# Side-chain substitutions in a minibinder against an Emmerichvirinae phage protein

The target is a phage protein from Emmerichvirinae, possibly a single domain of a larger chain.

Target sequence: MKIKYVNYNYIPVDFHGICLIVPYKFKDGWVAMNDGGTVFAFINRPHSSLGYWLDDKPGFDTETIATVETDIPWCDTIVRVMK

Starting minibinder, 65 residues: SLRREVRRTFAKIRDAAVIEFLRQKKEIYRAGGKGAEEQLEQLTRDFEQEMIEIVATEREVLKLL

This is the structural model for those sequences.
Amino acid sequence: MKIKYVNYNYIPVDFHGICLIVPYKFKDGWVAMNDGGTVFAFINRPHSSLGYWLDDKPGFDTETIATVETDIPWCDTIVRVMK
Amino acid sequence: SLRREVRRTFAKIRDAAVIEFLRQKKEIYRAGGKGAEEQLEQLTRDFEQEMIEIVATEREVLKLL
């Protein structure tokens, strides 16, 4: 009998040089920062307006990941969780 | 600086509004039922108006500095 411990349910993401830990459910999703420095993860590719990113399609899921301070323009921050 | 703190505060207010909007939208989807589409449309219009008002309020506060 072979016993394997359950994998951790988080993925490290290189967010513009900052390592963020993202829940595994977002593995095929996206991470982006709003203009206030709050970073969210999204299941679907979010759209942007008025300084924030939003995924509000049916079945959406999103989660707050971190707050960061950076000079990167918020609108240029979107990255995929897994390349 | 006070200007930076004001901008940071309002950014957190916008983020909270987005989170609450999504929470309420999920609740309408979960509950379903008659009138859900109208409820979702009204919720979205209210959210868009709230975001506009937050931006306007921030601008007015920054003018006082």

The target site consists of strands bearing hydrophobic F40, Y52 and L54 and polar N34, T38 and T62. Loops contribute G36, L50, F60 and the acidic D35, D55 and D56. The binder engages mainly through helix 1, with support from helix 2.

All structures and outcomes here are computed predictions, untested by experiment. Each trial substitutes residues in the best binder so far, called the incumbent, and is compared with it.

## Trial 1: R8→Q and I19→P

In helix 1, R8 forms a salt bridge with target E69, and I19 rests against target F40. With R8→Q and I19→P, the binder is predicted to bind less strongly. No reliable pose emerges. Proline probably disrupts the helix, although its effect cannot be separated from the loss of arginine.

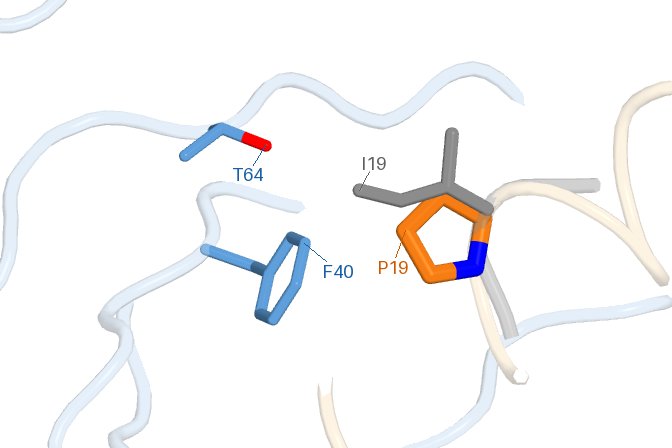
Close-up of I19→P, with the old side chain gray, the new one orange, and target F40 and T64 blue. Each close-up shows one of several predicted models, with close polar atoms joined by dashes; a bond that most other predictions lack is treated as absent in the text.

## Trial 2: K25→F and Y29→I

Further along helix 1, K25 pairs with target D56, hydrogen-bonds to its backbone and touches target F60, while Y29 lies against target P58 and F60. Introducing K25→F and Y29→I is expected to lower binding. The variant cannot be placed with confidence. Removing a positive charge beside an acidic loop may contribute.

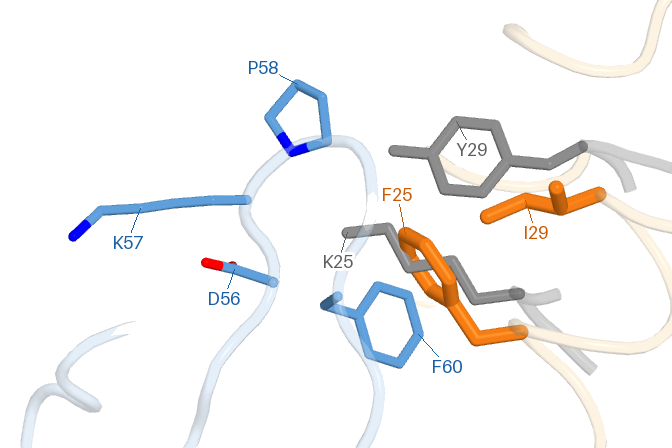
K25→F and Y29→I with target D56, K57, P58 and F60.

## Trial 3: V18→E and L22→E

Midway along helix 1, V18 contacts target Y52, and L22 contacts target L54, D56 and F60. In the V18→E, L22→E mutant, predicted binding is greatly diminished. Its pose is uncertain, but carboxylates plausibly suit neither the hydrophobic patch nor its acidic border.

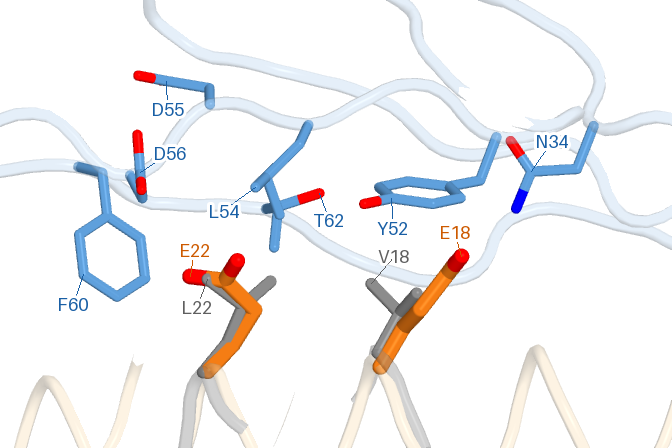
V18→E and L22→E, overlaid on the earlier design's pose, with target N34, Y52, L54, D56 and F60.

## Trial 4: R8→Y and K25→R

Binder R8 and K25 form salt bridges with target E69 and D56, respectively. With R8→Y and K25→R, the binder is predicted to bind far more strongly, and this variant becomes the incumbent.

Y8 makes no lasting contact, whereas R25 hydrogen-bonds to the backbone of target D55 and touches target P58. Binder L22 shifts from target L54 and F60 onto F40, and binder D15 trades its hydrogen bond to target N34 for one to the T38 backbone. Arginine's long reach and multiple donors may favor this seating, although neither substitution is tested alone.

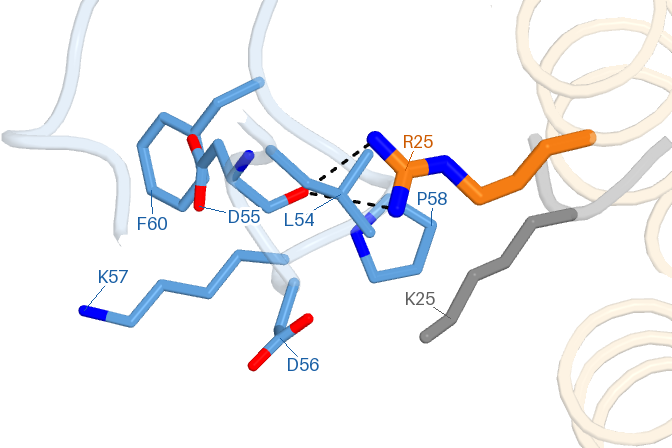
K25→R with target L54, D55, D56, P58 and F60.

## Trial 5: D15→E and Y29→F

In helix 1, D15 hydrogen-bonds to the target backbone at G36, G37 and T38 and to the T38 side chain, despite the like charge of nearby target D35. Y29 touches target P58 and G59. Introducing D15→E and Y29→F lowers predicted binding. F29 preserves the ring contacts, but E15 loses the backbone bonds and retains only target T38. Glutamate is probably too long for this turn.

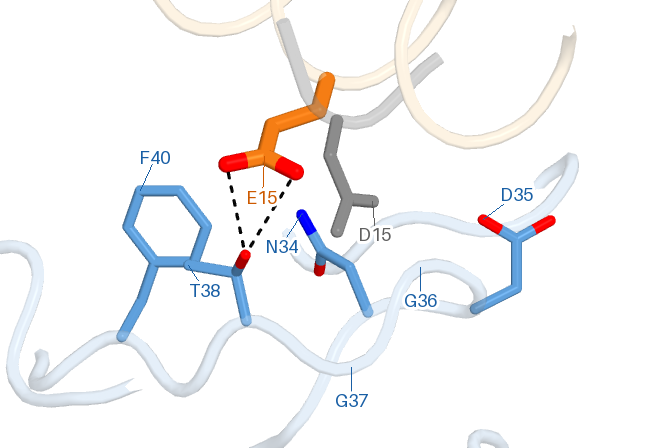
D15→E with target D35, G36, G37 and T38.

## Trial 6: R14→D

R14, in helix 1, forms a salt bridge with target D35. In the R14→D mutant, computed binding is sharply diminished, and no dependable pose is found. The likely cause is that an attractive charge pair becomes a repulsive one.

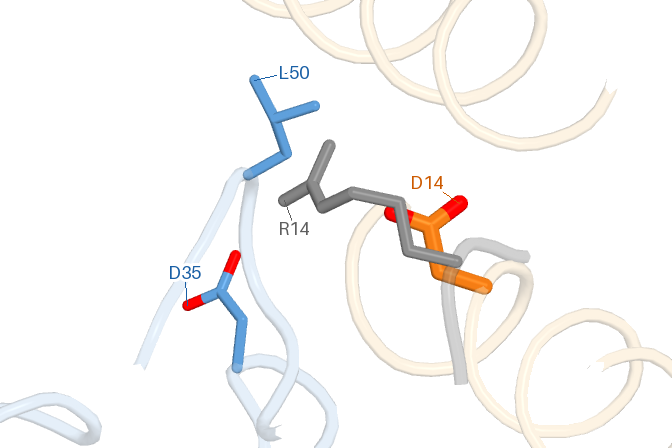
R14→D with target D35 and L50.

## Trial 7: L22→F and F47→Y

L22 rests on target F40, and F47 in helix 2 rests on target Y52. With L22→F and F47→Y, the binder is expected to bind far less strongly. F22 reaches target F40, F42, L54 and T62, but Y47 only grazes target Y52, and binder D15 loses its bond to the target T38 backbone. Added bulk at either position may disturb the neighboring contacts.

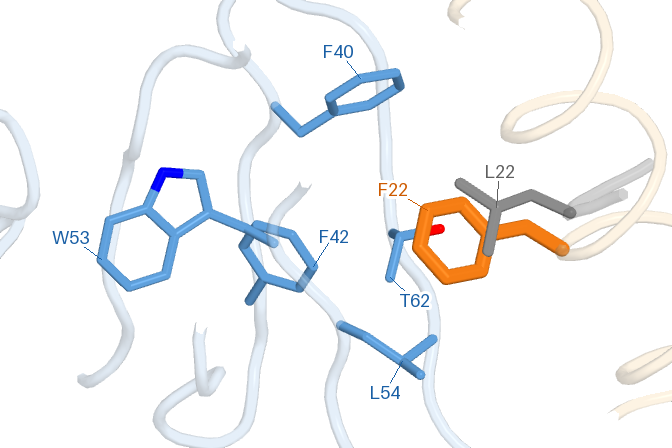
L22→F with target F40, F42, L54 and T62.

## Trial 8: L22→K and F47→L

L22 and F47 again start against target F40 and Y52. Introducing L22→K and F47→L is predicted to lower binding greatly. The binding geometry is unresolved. Burying a charge near target F40 and removing the aromatic partner of target Y52 could both be costly.

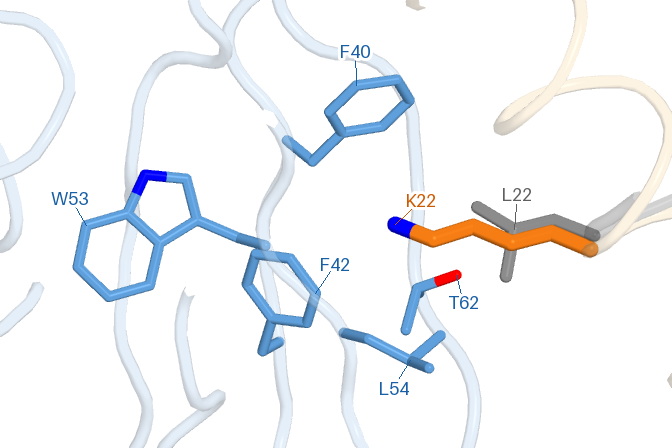
L22→K with target F40, F42, L54 and T62.

## Trial 9: D15→N and R25→N

D15 holds the target's G36–T38 turn, while R25 contacts the target D55 backbone and P58. In the D15→N, R25→N mutant, modelled binding is greatly diminished, with no trustworthy pose. Asparagine is a weaker acceptor than aspartate and lacks arginine's reach and charge, so both attachments may suffer.

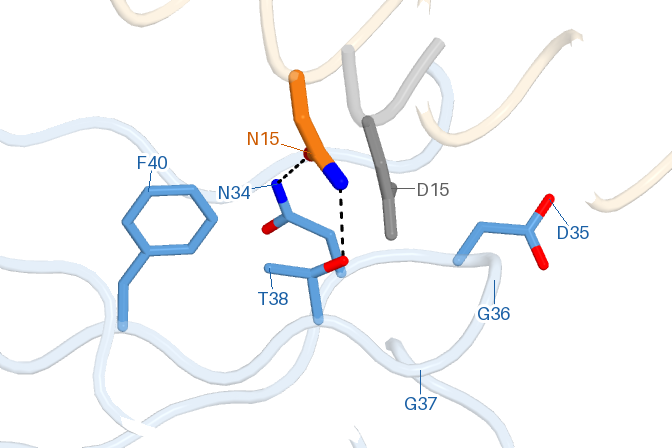
D15→N with target N34, G36, G37 and T38.

## Trial 10: L22→Y

L22 lies against target F40. With L22→Y, the binder is predicted to bind less strongly. Y22 touches target F40 and T62 and hydrogen-bonds to the target W53 backbone. However, binder R25 and Y29 both leave target P58, and Y29 also leaves target G59. The larger ring seems to gain local contacts at the expense of the overall fit.

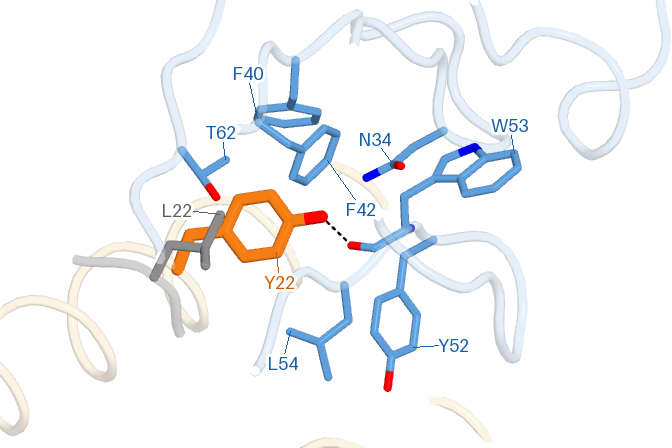
L22→Y with target F40, W53 and T62.

## Trial 11: D15→K and I19→S

D15 bonds to the target's G36–T38 turn, and I19 covers part of target F40. Introducing D15→K and I19→S is expected to lower binding severely. No pose is well defined. Lysine cannot accept the backbone hydrogen bonds and serine offers little hydrophobic surface, so either could be responsible.

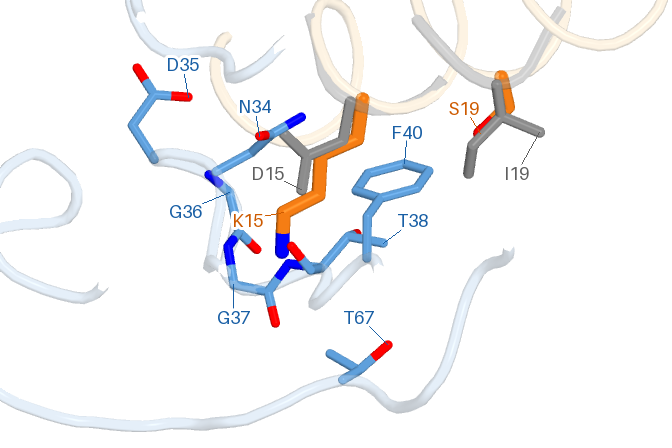
D15→K and I19→S, overlaid on the earlier design's pose, with target D35, G36, G37, T38 and F40.

## Trial 12: A11→K and I19→V

In helix 1, A11 touches target D35 and I19 touches target F40. In the A11→K, I19→V mutant, predicted binding is diminished. K11 adds a salt bridge to target D35 and V19 still meets target F40, so the contacts do not explain the decline.

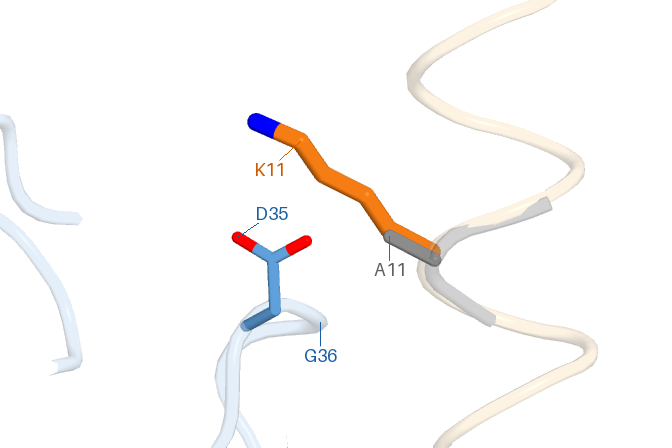
A11→K with target D35 and G36.

## Trial 13: E48→K

E48, in helix 2, has no persistent contact with the target. With E48→K, the binder is predicted to bind more strongly, and the substitution joins the incumbent. K48 forms a salt bridge with target D56, and binder L22 gains contact with target T62. Reversing the charge probably lets a previously unengaged position complement the acidic loop.

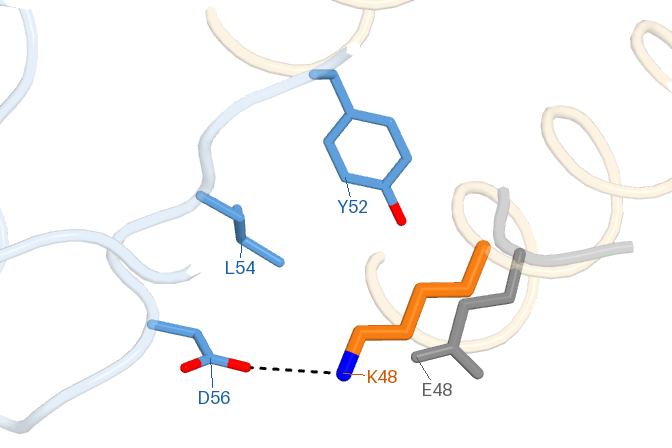
E48→K with target Y52, L54 and D56.

## Trial 14: R25→F and F47→Y

R25 now hydrogen-bonds to target T62 and the D55 backbone and lies against target F60. F47 contacts target Y52. Introducing R25→F and F47→Y greatly lowers computed binding. The complex cannot be modelled reliably. Phenylalanine cannot replace arginine's hydrogen bonds, and the added hydroxyl at position 47 may also fit poorly.

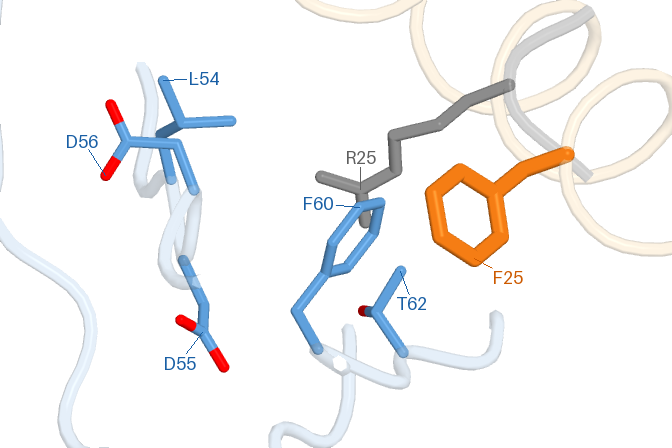
R25→F with target D55, D56, F60 and T62.

## Trial 15: L22→G

L22 sits against target F40 and T62. In the L22→G mutant, predicted binding is greatly diminished. G22 makes no stable contact, and binder D15 loses its backbone bonds to target G36 and G37. Glycine probably leaves a cavity and loosens the helix, with effects that extend along the interface.

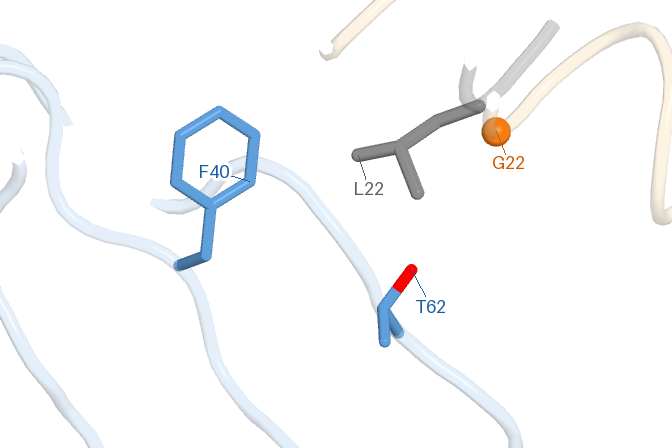
L22→G with target F40 and T62.

## Trial 16: L22→W and R25→H

L22 contacts target F40 and T62, and R25 engages target D55, F60 and T62. With L22→W and R25→H, the binder is expected to bind far less strongly. W22 additionally reaches target F42 and F60, but H25 keeps only the F60 contact. Binder K12 and D15 also lose their bonds to the target G36 backbone. The extra packing apparently fails to offset the lost hydrogen bonds.

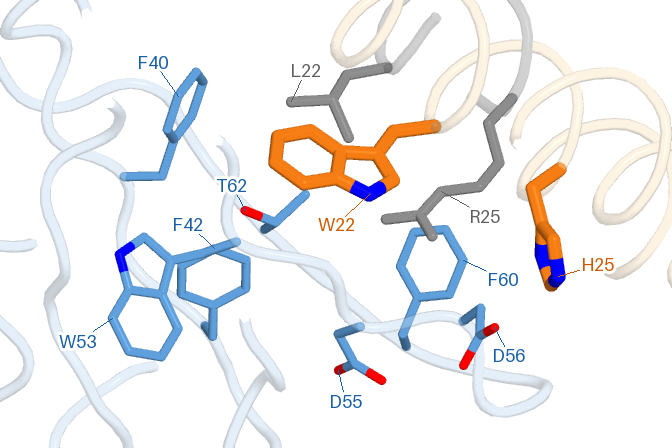
L22→W and R25→H with target F40, F42, D55, F60 and T62.

## Trial 17: M51→S

M51, in helix 2, leans on target Y52. Introducing M51→S is predicted to lower binding sharply. S51 still touches that ring, so the contacts alone do not account for the drop. A short polar side chain may cover it much less effectively than methionine.

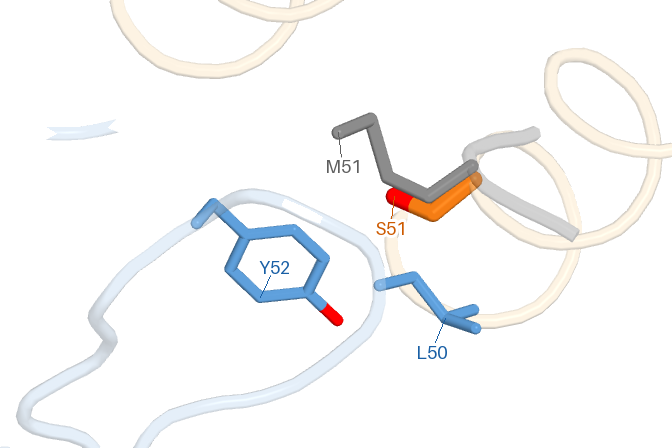
M51→S with target L50 and Y52.

## Trial 18: Y8→R and V18→T

Y8 has no lasting target contact, while V18 touches target F40 and Y52. In the Y8→R, V18→T mutant, predicted binding is enhanced, and both substitutions pass into the incumbent.

The restored R8 remains unengaged. T18 keeps the contact with target F40 and hydrogen-bonds to target N34. Binder K12 and L40 also gain packing against target G36 and F60, respectively. Threonine, which resembles valine in shape but offers a hydroxyl, is a plausible contributor, although the pairing prevents firm attribution.

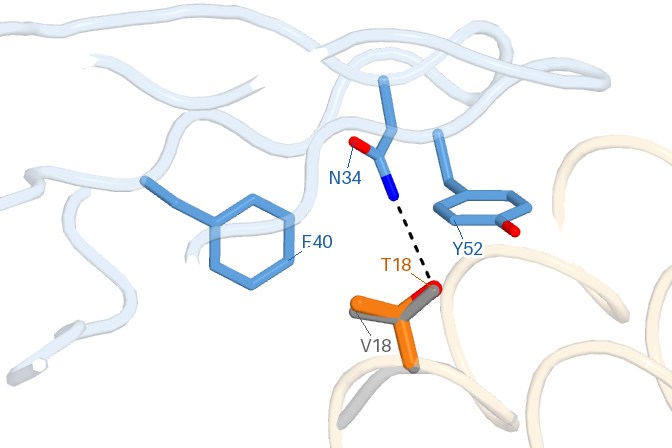
V18→T with target N34, F40 and Y52.

## Trial 19: L22→N and E27→A

L22 meets target F40 and T62, whereas E27, also in helix 1, has no regular target partner. With L22→N and E27→A, the binder is predicted to bind about as strongly, and the incumbent is retained.

N22 touches only target T62. Binder K26 gains a hydrogen bond to the target T62 backbone and a salt bridge with target E63, while binder R25 and L40 lose their links to target T62 and F60, respectively. Asparagine may be tolerated because it is close to leucine in size, or E27→A may offset a loss.

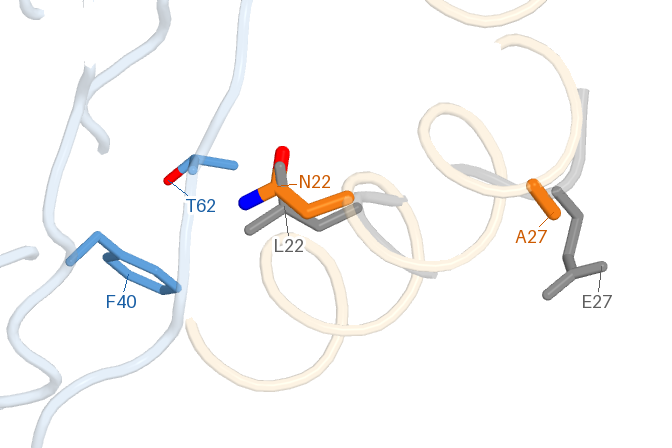
L22→N and E27→A with target F40 and T62.

## The best design and what the target favors

The best design comes from trial 18 and differs from the start by V18→T, K25→R and E48→K. It is predicted to bind far more strongly than the starting design, with a confidently modelled interface.

Final sequence: SLRREVRRTFAKIRDAATIEFLRQRKEIYRAGGKGAEEQLEQLTRDFKQEMIEIVATEREVLKLL

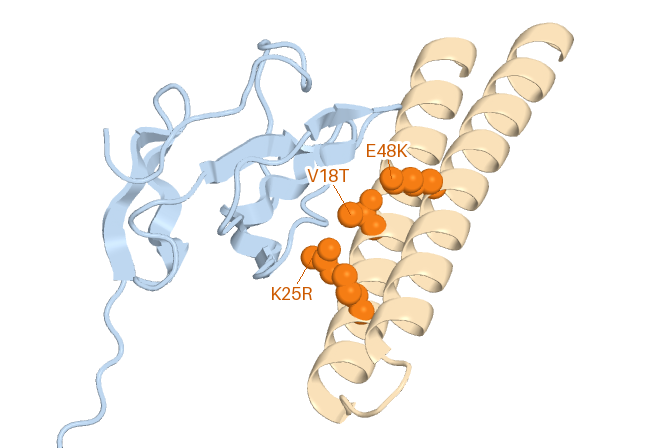
The final complex, with the target pale blue, the binder pale orange and side chains that differ from the start as orange spheres.

At the target's D35–T38 turn, the predictions favor binder R14 to pair with target D35, and a short carboxylate, binder D15, to accept backbone hydrogen bonds. At the target's D55–D56 loop, they favor long cationic side chains, binder R25 and K48.

Between these polar anchors, they favor binder I19 and a medium-sized residue at position 22 over target F40, with binder T18 also reaching target N34. Leucine suits position 22, and asparagine is tolerated alongside E27→A. Target Y52 is best covered by the hydrophobic binder residues F47 and M51.

The predictions disfavor an acid at binder position 14, glycine or aromatic rings at 22, and serine at 51. Paired substitutions argue less directly against replacing D15, R25 or F47, placing charges at 18 or 22, and putting proline in helix 1. Extra contacts alone do not improve predicted binding, which appears to depend on keeping both polar anchors and the packing between them in place.